Client: The target is an MmcQ/YjbR family DNA-binding protein from Bacteroidota: MNIEEAREYCLSLKNVTECFPFDDVSLVFKVEGKMFLLLPLDTVEPCVSLKCSTDYIEDLRERYMAVEGAWHFNKKYWNTIYLDRDMPDSEIKHWIHHSYREVIAKLPKKIREAYENE

The starting nanobody is: EVQLVESGGGLVQPGGSLRLSCAASGFTINRNSLIGWVRRAPGKGEELVARFVLRISFTSYADSVKGRFTISADISKNTAYLQMNSLRVEDTAVYYCARYVWRGSPRHKAEKYWGQGTLVTVSS

This is the structural model for those sequences.
């Protein structure tokens, strides 16, 4: 997967916006004002940083060379996935969507109800 | 050696237009390059007014210039451009072309280079 495909998938999700809240090169994707994915535009090896449930976060790091704890985020909740290593594209999309859902799960119930079919 | 040479600045009346150029040497502007335009106005810090990555058709503009400025590149001339339309007095600044260096991983600090700048003065 390349960064263009990752960006397109993020923007295909309901009510996703993109911005640069931290610096000139880190593209951030948000839902309801909450960040669920960071995509650096300037790395030699393409990667994304995203939220992951504590149920899976360490298992993924053990299973895949593509997965490590995120450098600039709380490693308890954030992974970095390298897009061109040993994780298939379909599973990368699964973990992107997982991050989107993890962020939505922490929103007020009235807001979460808009995403029950996503 | 990486060099960026900005040109095309000058004095222009409000509502006028200018086209800035950024000639690159020591590296190739290609579809994967990340290029930006930064300005410094008197009494203000740095403002990134425009950036693009050609490969993903991604452009982003500061709210202060959105709809008026257009960033582009000519790969065959190794040159980036900033088209500035409907200029305002507030656009008066020194404009710099910035190139972002590819880093090995997100753990490394992002680095950028820029040139000496070109002065744009918008005044009656």
């Amino acid at each position: 997967m390349n960064i263009e495909e990752a960006r397109e998938y993020c923007l295909s999700l309901k009510n996703v916006t993109e911005c640069f809240p931290f610096d000139d090169v880190s593209l951030v994707f948000k839902v309801e004002g909450k960040m669920f994915l960071l995509l650096p535009l300037d790395t030699v090896e393409p990667c994304v940083s995203l939220k992951c449930s504590t149920d899976y976060i360490e298992d993924l790091r053990e299973r895949y060379m593509a997965v490590e704890g995120a450098w600039h985020f709380n490693k308890k909740y954030w992974n970095t996935i390298y897009l061109d290593r040993d994780m298939p594209d379909s599973e990368i999309k699964h973990w992107i969507h997982h991050s989107y859902r993890e962020v939505i799960a922490k929103l007020p119930k009235k807001i979460r109800e808009a995403y029950e079919n996503e | 050696e990486v060099q960026l040479v900005e040109s095309g600045g000058g004095l222009v009346q409000p509502g006028g237009s200018l086209r800035l150029s950024c000639a690159a040497s020591g590296f190739t502007i290609n579809r994967n390059s990340l290029i930006g335009w930064v300005r410094r106005a008197p009494g203000k810090g740095e403002e990134l007014v425009a950036r693009f990555v050609l490969r993903i058709s991604f452009t982003s503009y500061a709210d202060s210039v959105k709809g008026r400025f257009t960033i582009s590149a000519d790969i065959s001339k190794n040159t980036a451009y900033l088209q500035m339309n409907s200029l305002r007095v507030e656009d008066t600044a020194v404009y710099y072309c910035a190139r972002y260096v590819w880093r090995g991983s997100p753990r490394h600090k992002a680095e950028k280079y820029w040139g000496q700048g070109t002065l744009v003065t918008v005044s009656s």

Consultant: All structures and binding effects discussed here are computed predictions, not measurements.

Client: Numbering each chain sequentially, does the nanobody's Phe58→Leu + Ala110→Pro, in CDR2 and CDR3, undermine binding?

Consultant: The start has no reliable pose to show the old contacts, but no, predicted binding improves greatly, making this the current lead. Leu58 rests against target Phe20, and Pro110 against target Val25. Both nonpolar pairings plausibly help, though neither can be credited alone.

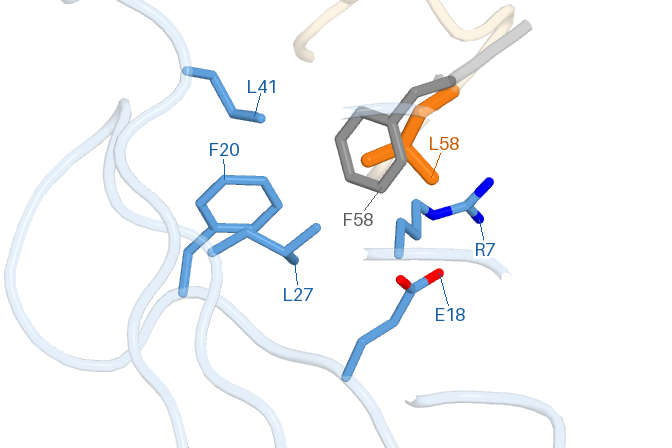
Phe58→Leu near target Phe20, Leu27 and Leu41, with the old side chain gray, the new one orange and target residues blue. Throughout, dashed lines are the polar contacts of just the one model drawn; the description keeps to bonds found in a majority of the models.

Client: CDR3's Pro106 touches target Thr43 and Cys47, and its backbone hydrogen-bonds to His72. Briefly: Pro106→Leu and binding?

Consultant: The prediction is severe impairment, with no dependable pose. Proline's compact, rigid ring may shape the loop to fit this surface.

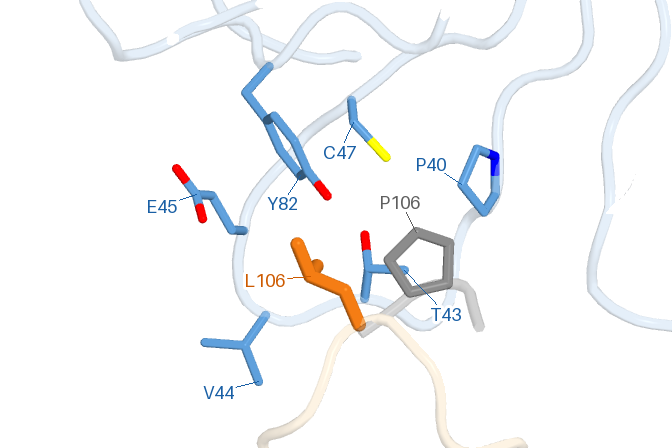
Pro106→Leu beside target Thr43, Cys47 and Tyr82.

Client: CDR2's Arg55 lies against target Ile3. Could Arg55→Phe boost binding?

Consultant: No, predicted binding drops sharply, and no convincing complex emerges. Target Glu4 is nearby, so a flexible, positive side chain may suit this helix better than an aromatic ring.

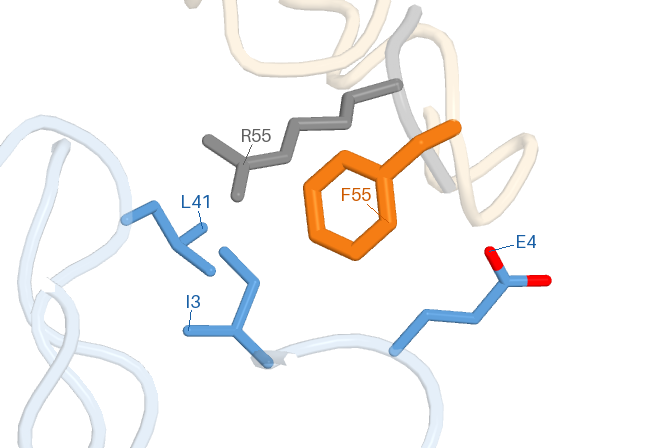
Arg55→Phe near target Ile3, Glu4 and Leu41.

Client: CDR3's Tyr100 contacts target Asp24 and Val25, hydrogen-bonding to the aspartate. Is Tyr100→Trp likely to hurt?

Consultant: Yes, it is expected to hurt badly, leaving the binder's placement uncertain. Tryptophan is bulkier and lacks the hydroxyl that probably serves target Asp24.

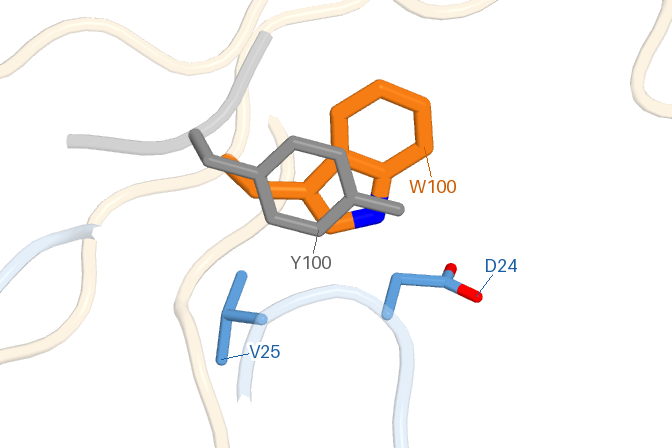
Tyr100→Trp beside target Asp24 and Val25.

Client: CDR1's Leu34 sits against target Val25 and Leu41. Does Leu34→Ile undermine that fit?

Consultant: No, it builds on it, improving predicted binding, and becomes the current lead. Ile34 keeps both contacts and adds target Asp42, perhaps because its earlier branching fits better. Elsewhere, binder Arg103 gains a hydrogen bond to target Ser26, while binder Ile56 loses contact with target Arg7.

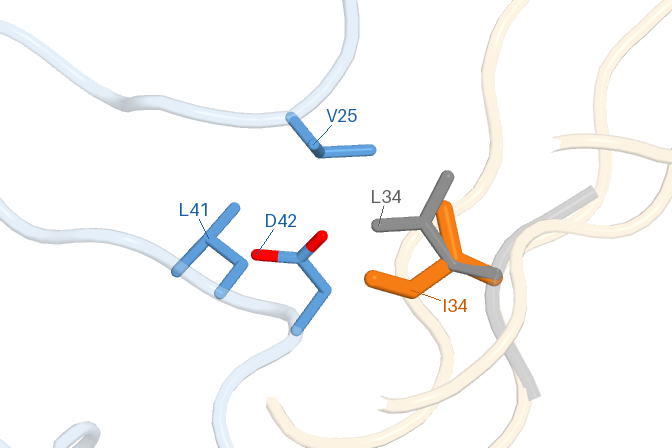
Leu34→Ile among target Val25, Leu41 and Asp42.

Client: CDR1's Arg31 forms a salt bridge with target Glu4. CDR3's Arg103 forms one with target Asp42, touches Thr43, hydrogen-bonds to Ser26 and pairs backbones with Asp42 and Val44. Briefly: Arg31→Tyr + Arg103→Tyr?

Consultant: Predicted binding falls steeply, and no trustworthy pose remains. Removing two positive charges facing acidic residues is a plausible cause, but their effects can't be separated.

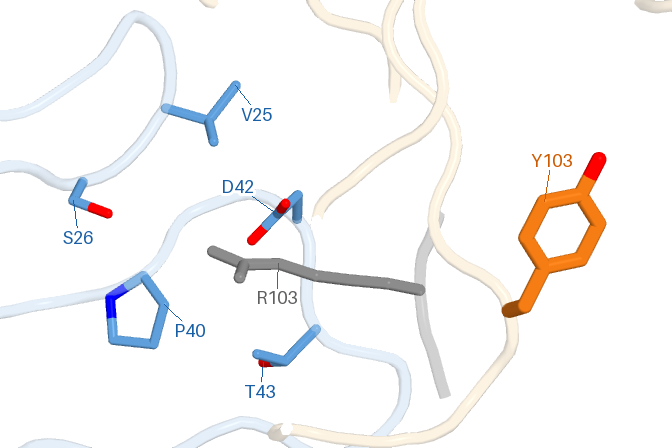
Arg103→Tyr near target Ser26, Asp42 and Thr43.

Client: CDR2's Arg51 leans on target Phe20 and Asp24, hydrogen-bonding to the latter's backbone. Could Arg51→Trp strengthen binding?

Consultant: No, expect far weaker binding, with no settled pose. A rigid indole probably can't reproduce arginine's reach to that backbone.

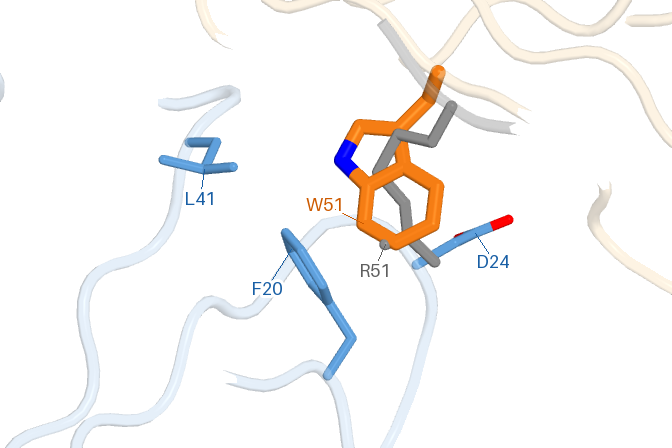
Arg51→Trp beside target Phe20, Asp24 and Leu41.

Client: Binder Ile34 touches target Val25, Leu41 and Asp42. Is Ile34→Val likely to harm the interaction?

Consultant: Yes, the predicted harm is large, and the binder has no clear placement. Valine is just one carbon smaller, which suggests this spot needs filling precisely.

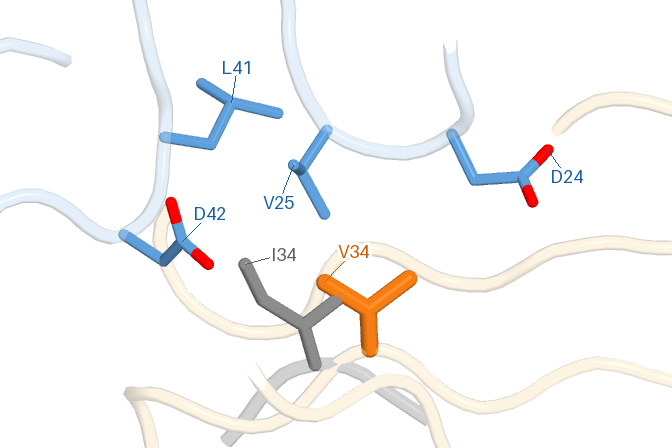
Ile34→Val among target Val25, Leu41 and Asp42.

Client: Binder Pro110 now rests on target Asp23 and Val25. Does Pro110→Gly undermine the current lead?

Consultant: No, it is predicted to keep pace, though the current lead retains proline. Gly110 only grazes target Asp42. Binder Arg31 loses its salt bridge to target Glu4, binder Ile56 its contact with target Leu41, and binder Arg103 its bond to target Ser26. The contacts don't explain the level result.

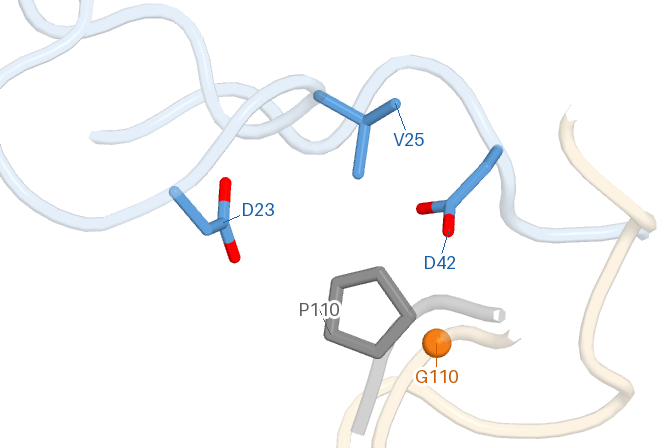
Pro110→Gly near target Asp23, Val25 and Asp42.

Client: Binder Tyr100 engages target Asp24 and Val25, and binder Pro106 meets target Thr43, Cys47 and His72. Briefly: Tyr100→His + Pro106→Ser?

Consultant: Modelled binding is heavily impaired, without a credible pose. Histidine may fall short of target Asp24, and serine may loosen the loop; either or both could be responsible.

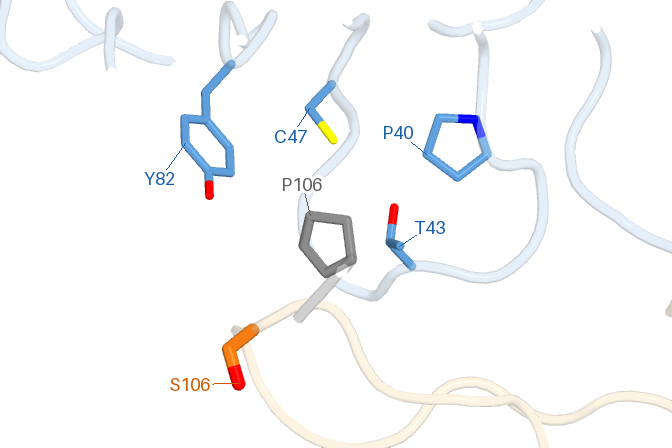
Pro106→Ser, overlaid on the current lead's pose, near target Thr43, Cys47 and Tyr82.

Client: Could Arg51→Tyr boost binding where the arginine meets target Phe20 and Asp24?

Consultant: No, it is predicted to cut binding drastically, with no reliable complex to inspect. As with tryptophan, an aromatic ring seems a poor substitute for a long, positive hydrogen-bond donor.

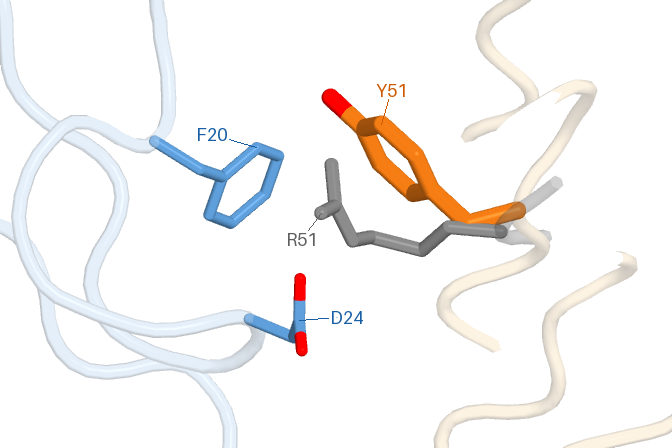
Arg51→Tyr beside target Phe20 and Asp24.

Client: Binder Arg55 touches target Ile3 and now forms a salt bridge with Glu4, while binder Pro106 still meets target Thr43, Cys47 and His72. Is Arg55→Met + Pro106→Asn likely to hurt?

Consultant: Yes, it is expected to hurt a great deal, leaving the pose unresolved. Lost charge, lost loop rigidity or both could account for it.

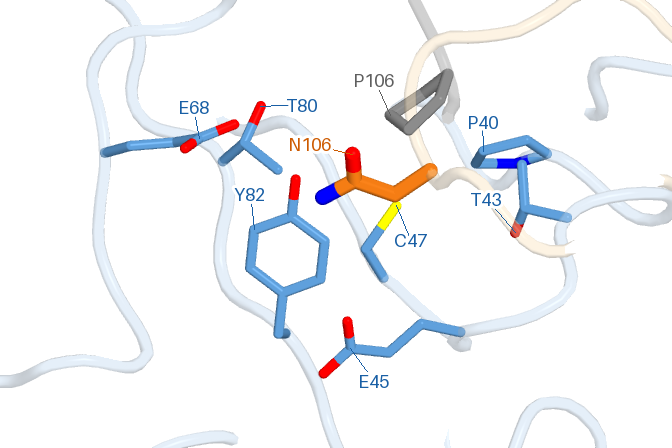
Pro106→Asn, overlaid on the current lead's pose, near target Thr43, Cys47 and Tyr82.

Client: Binder Ile34 contacts target Val25, Leu41 and Asp42. CDR3's Arg107 lies against target Trp71, its backbone bonded to His72. Does Ile34→Phe + Arg107→Leu undermine that?

Consultant: Yes, predicted binding suffers greatly, and no firm pose appears. Phenylalanine may crowd its site, and leucine may suit target Trp71 less well, but this design isolates neither.

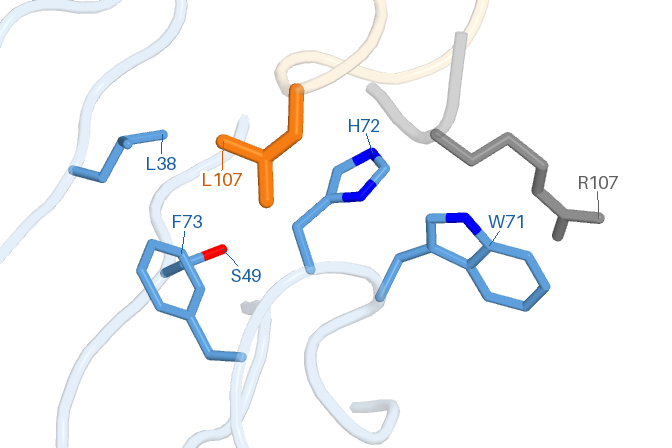
Arg107→Leu, overlaid on the current lead's pose, near target Trp71, His72 and Phe73.

Client: CDR2's Ile56 touches target Ile3, Glu4 and Leu41. Briefly: Ile56→Leu and binding?

Consultant: It improves predicted binding and becomes the current lead. Leu56 keeps those contacts and also reaches target Arg7. Branching farther from the backbone probably fits this helix better.

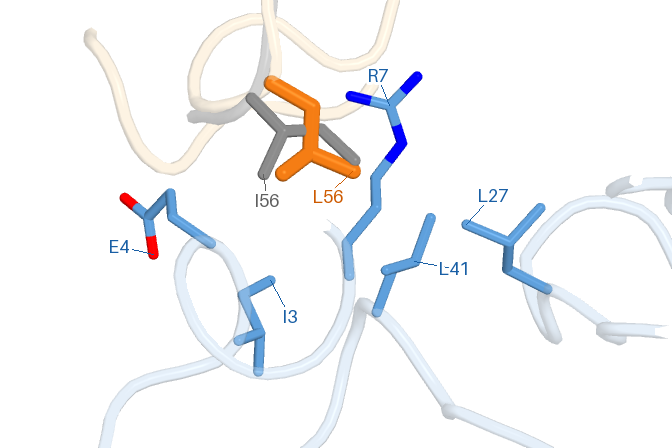
Ile56→Leu among target Ile3, Glu4, Arg7 and Leu41.

Client: Binder Arg107 now contacts just target Trp71. Could Arg107→Met boost binding?

Consultant: No, modelled binding weakens. Met107 still touches target Trp71 and adds a backbone hydrogen bond to His72, so the contacts don't explain the drop. Arginine's charge may interact favorably with the tryptophan ring.

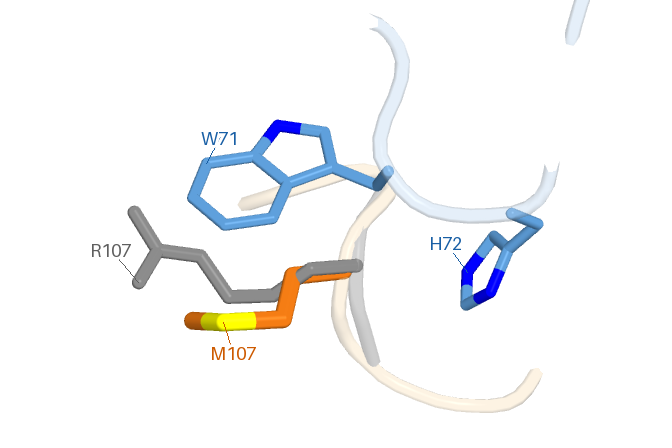
Arg107→Met beside target Trp71 and His72.

Client: Binder Arg55 retains its contact with target Ile3 and its salt bridge to Glu4. Is Arg55→Leu likely to hurt?

Consultant: Yes, expect a large loss. Leu55 touches both target residues but cannot form the salt bridge. Together with the phenylalanine and methionine designs, this suggests nonpolar contact can't replace the charge.

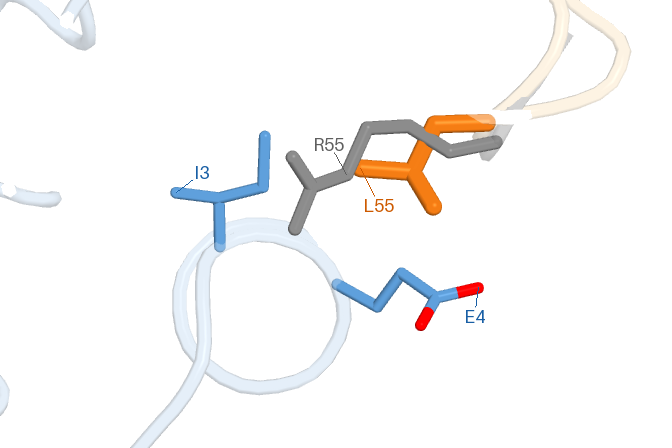
Arg55→Leu beside target Ile3 and Glu4.

Client: Which design comes out best overall?

Consultant: The one carrying Leu34→Ile + Ile56→Leu + Phe58→Leu + Ala110→Pro, predicted to bind far better than the start: EVQLVESGGGLVQPGGSLRLSCAASGFTINRNSIIGWVRRAPGKGEELVARFVLRLSLTSYADSVKGRFTISADISKNTAYLQMNSLRVEDTAVYYCARYVWRGSPRHKPEKYWGQGTLVTVSS

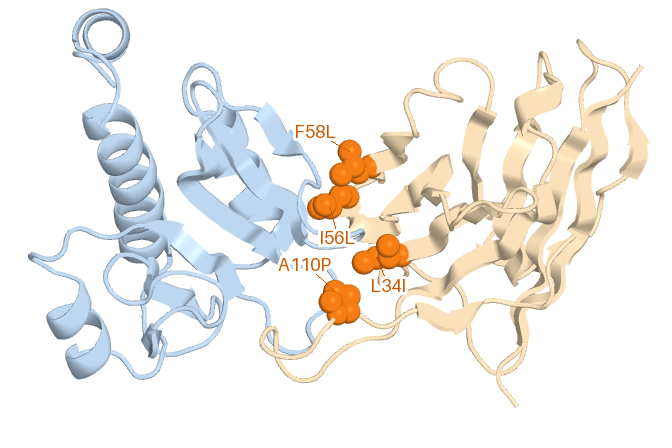
The final complex, with the target pale blue, the binder pale orange and side chains that differ from the start as orange spheres.

Client: What does this target want from a binder?

Consultant: The predictions favor positive charges and hydrogen-bond donors facing its acidic residues: binder Arg31 and Arg55 at target Glu4, binder Arg51, Tyr100 and Lys112 at target Asp24, and binder Arg103 at target Asp42. Single mutations support this at positions 51, 55 and 100.

They also favor closely fitting aliphatic side chains on the binder: Ile34 against target Val25 and Leu41, Leu56 against the helix bearing target Ile3 and Arg7, and, less certainly, Leu58 against target Phe20. In CDR3, they prefer Pro106 by target Thr43 and Cys47, and Arg107 by target Trp71, while position 110 tolerates glycine.

They argue against aromatics at binder position 51, nonpolar replacements for Arg55 or Arg107, tryptophan at 100, shrinking Ile34 and giving up Pro106.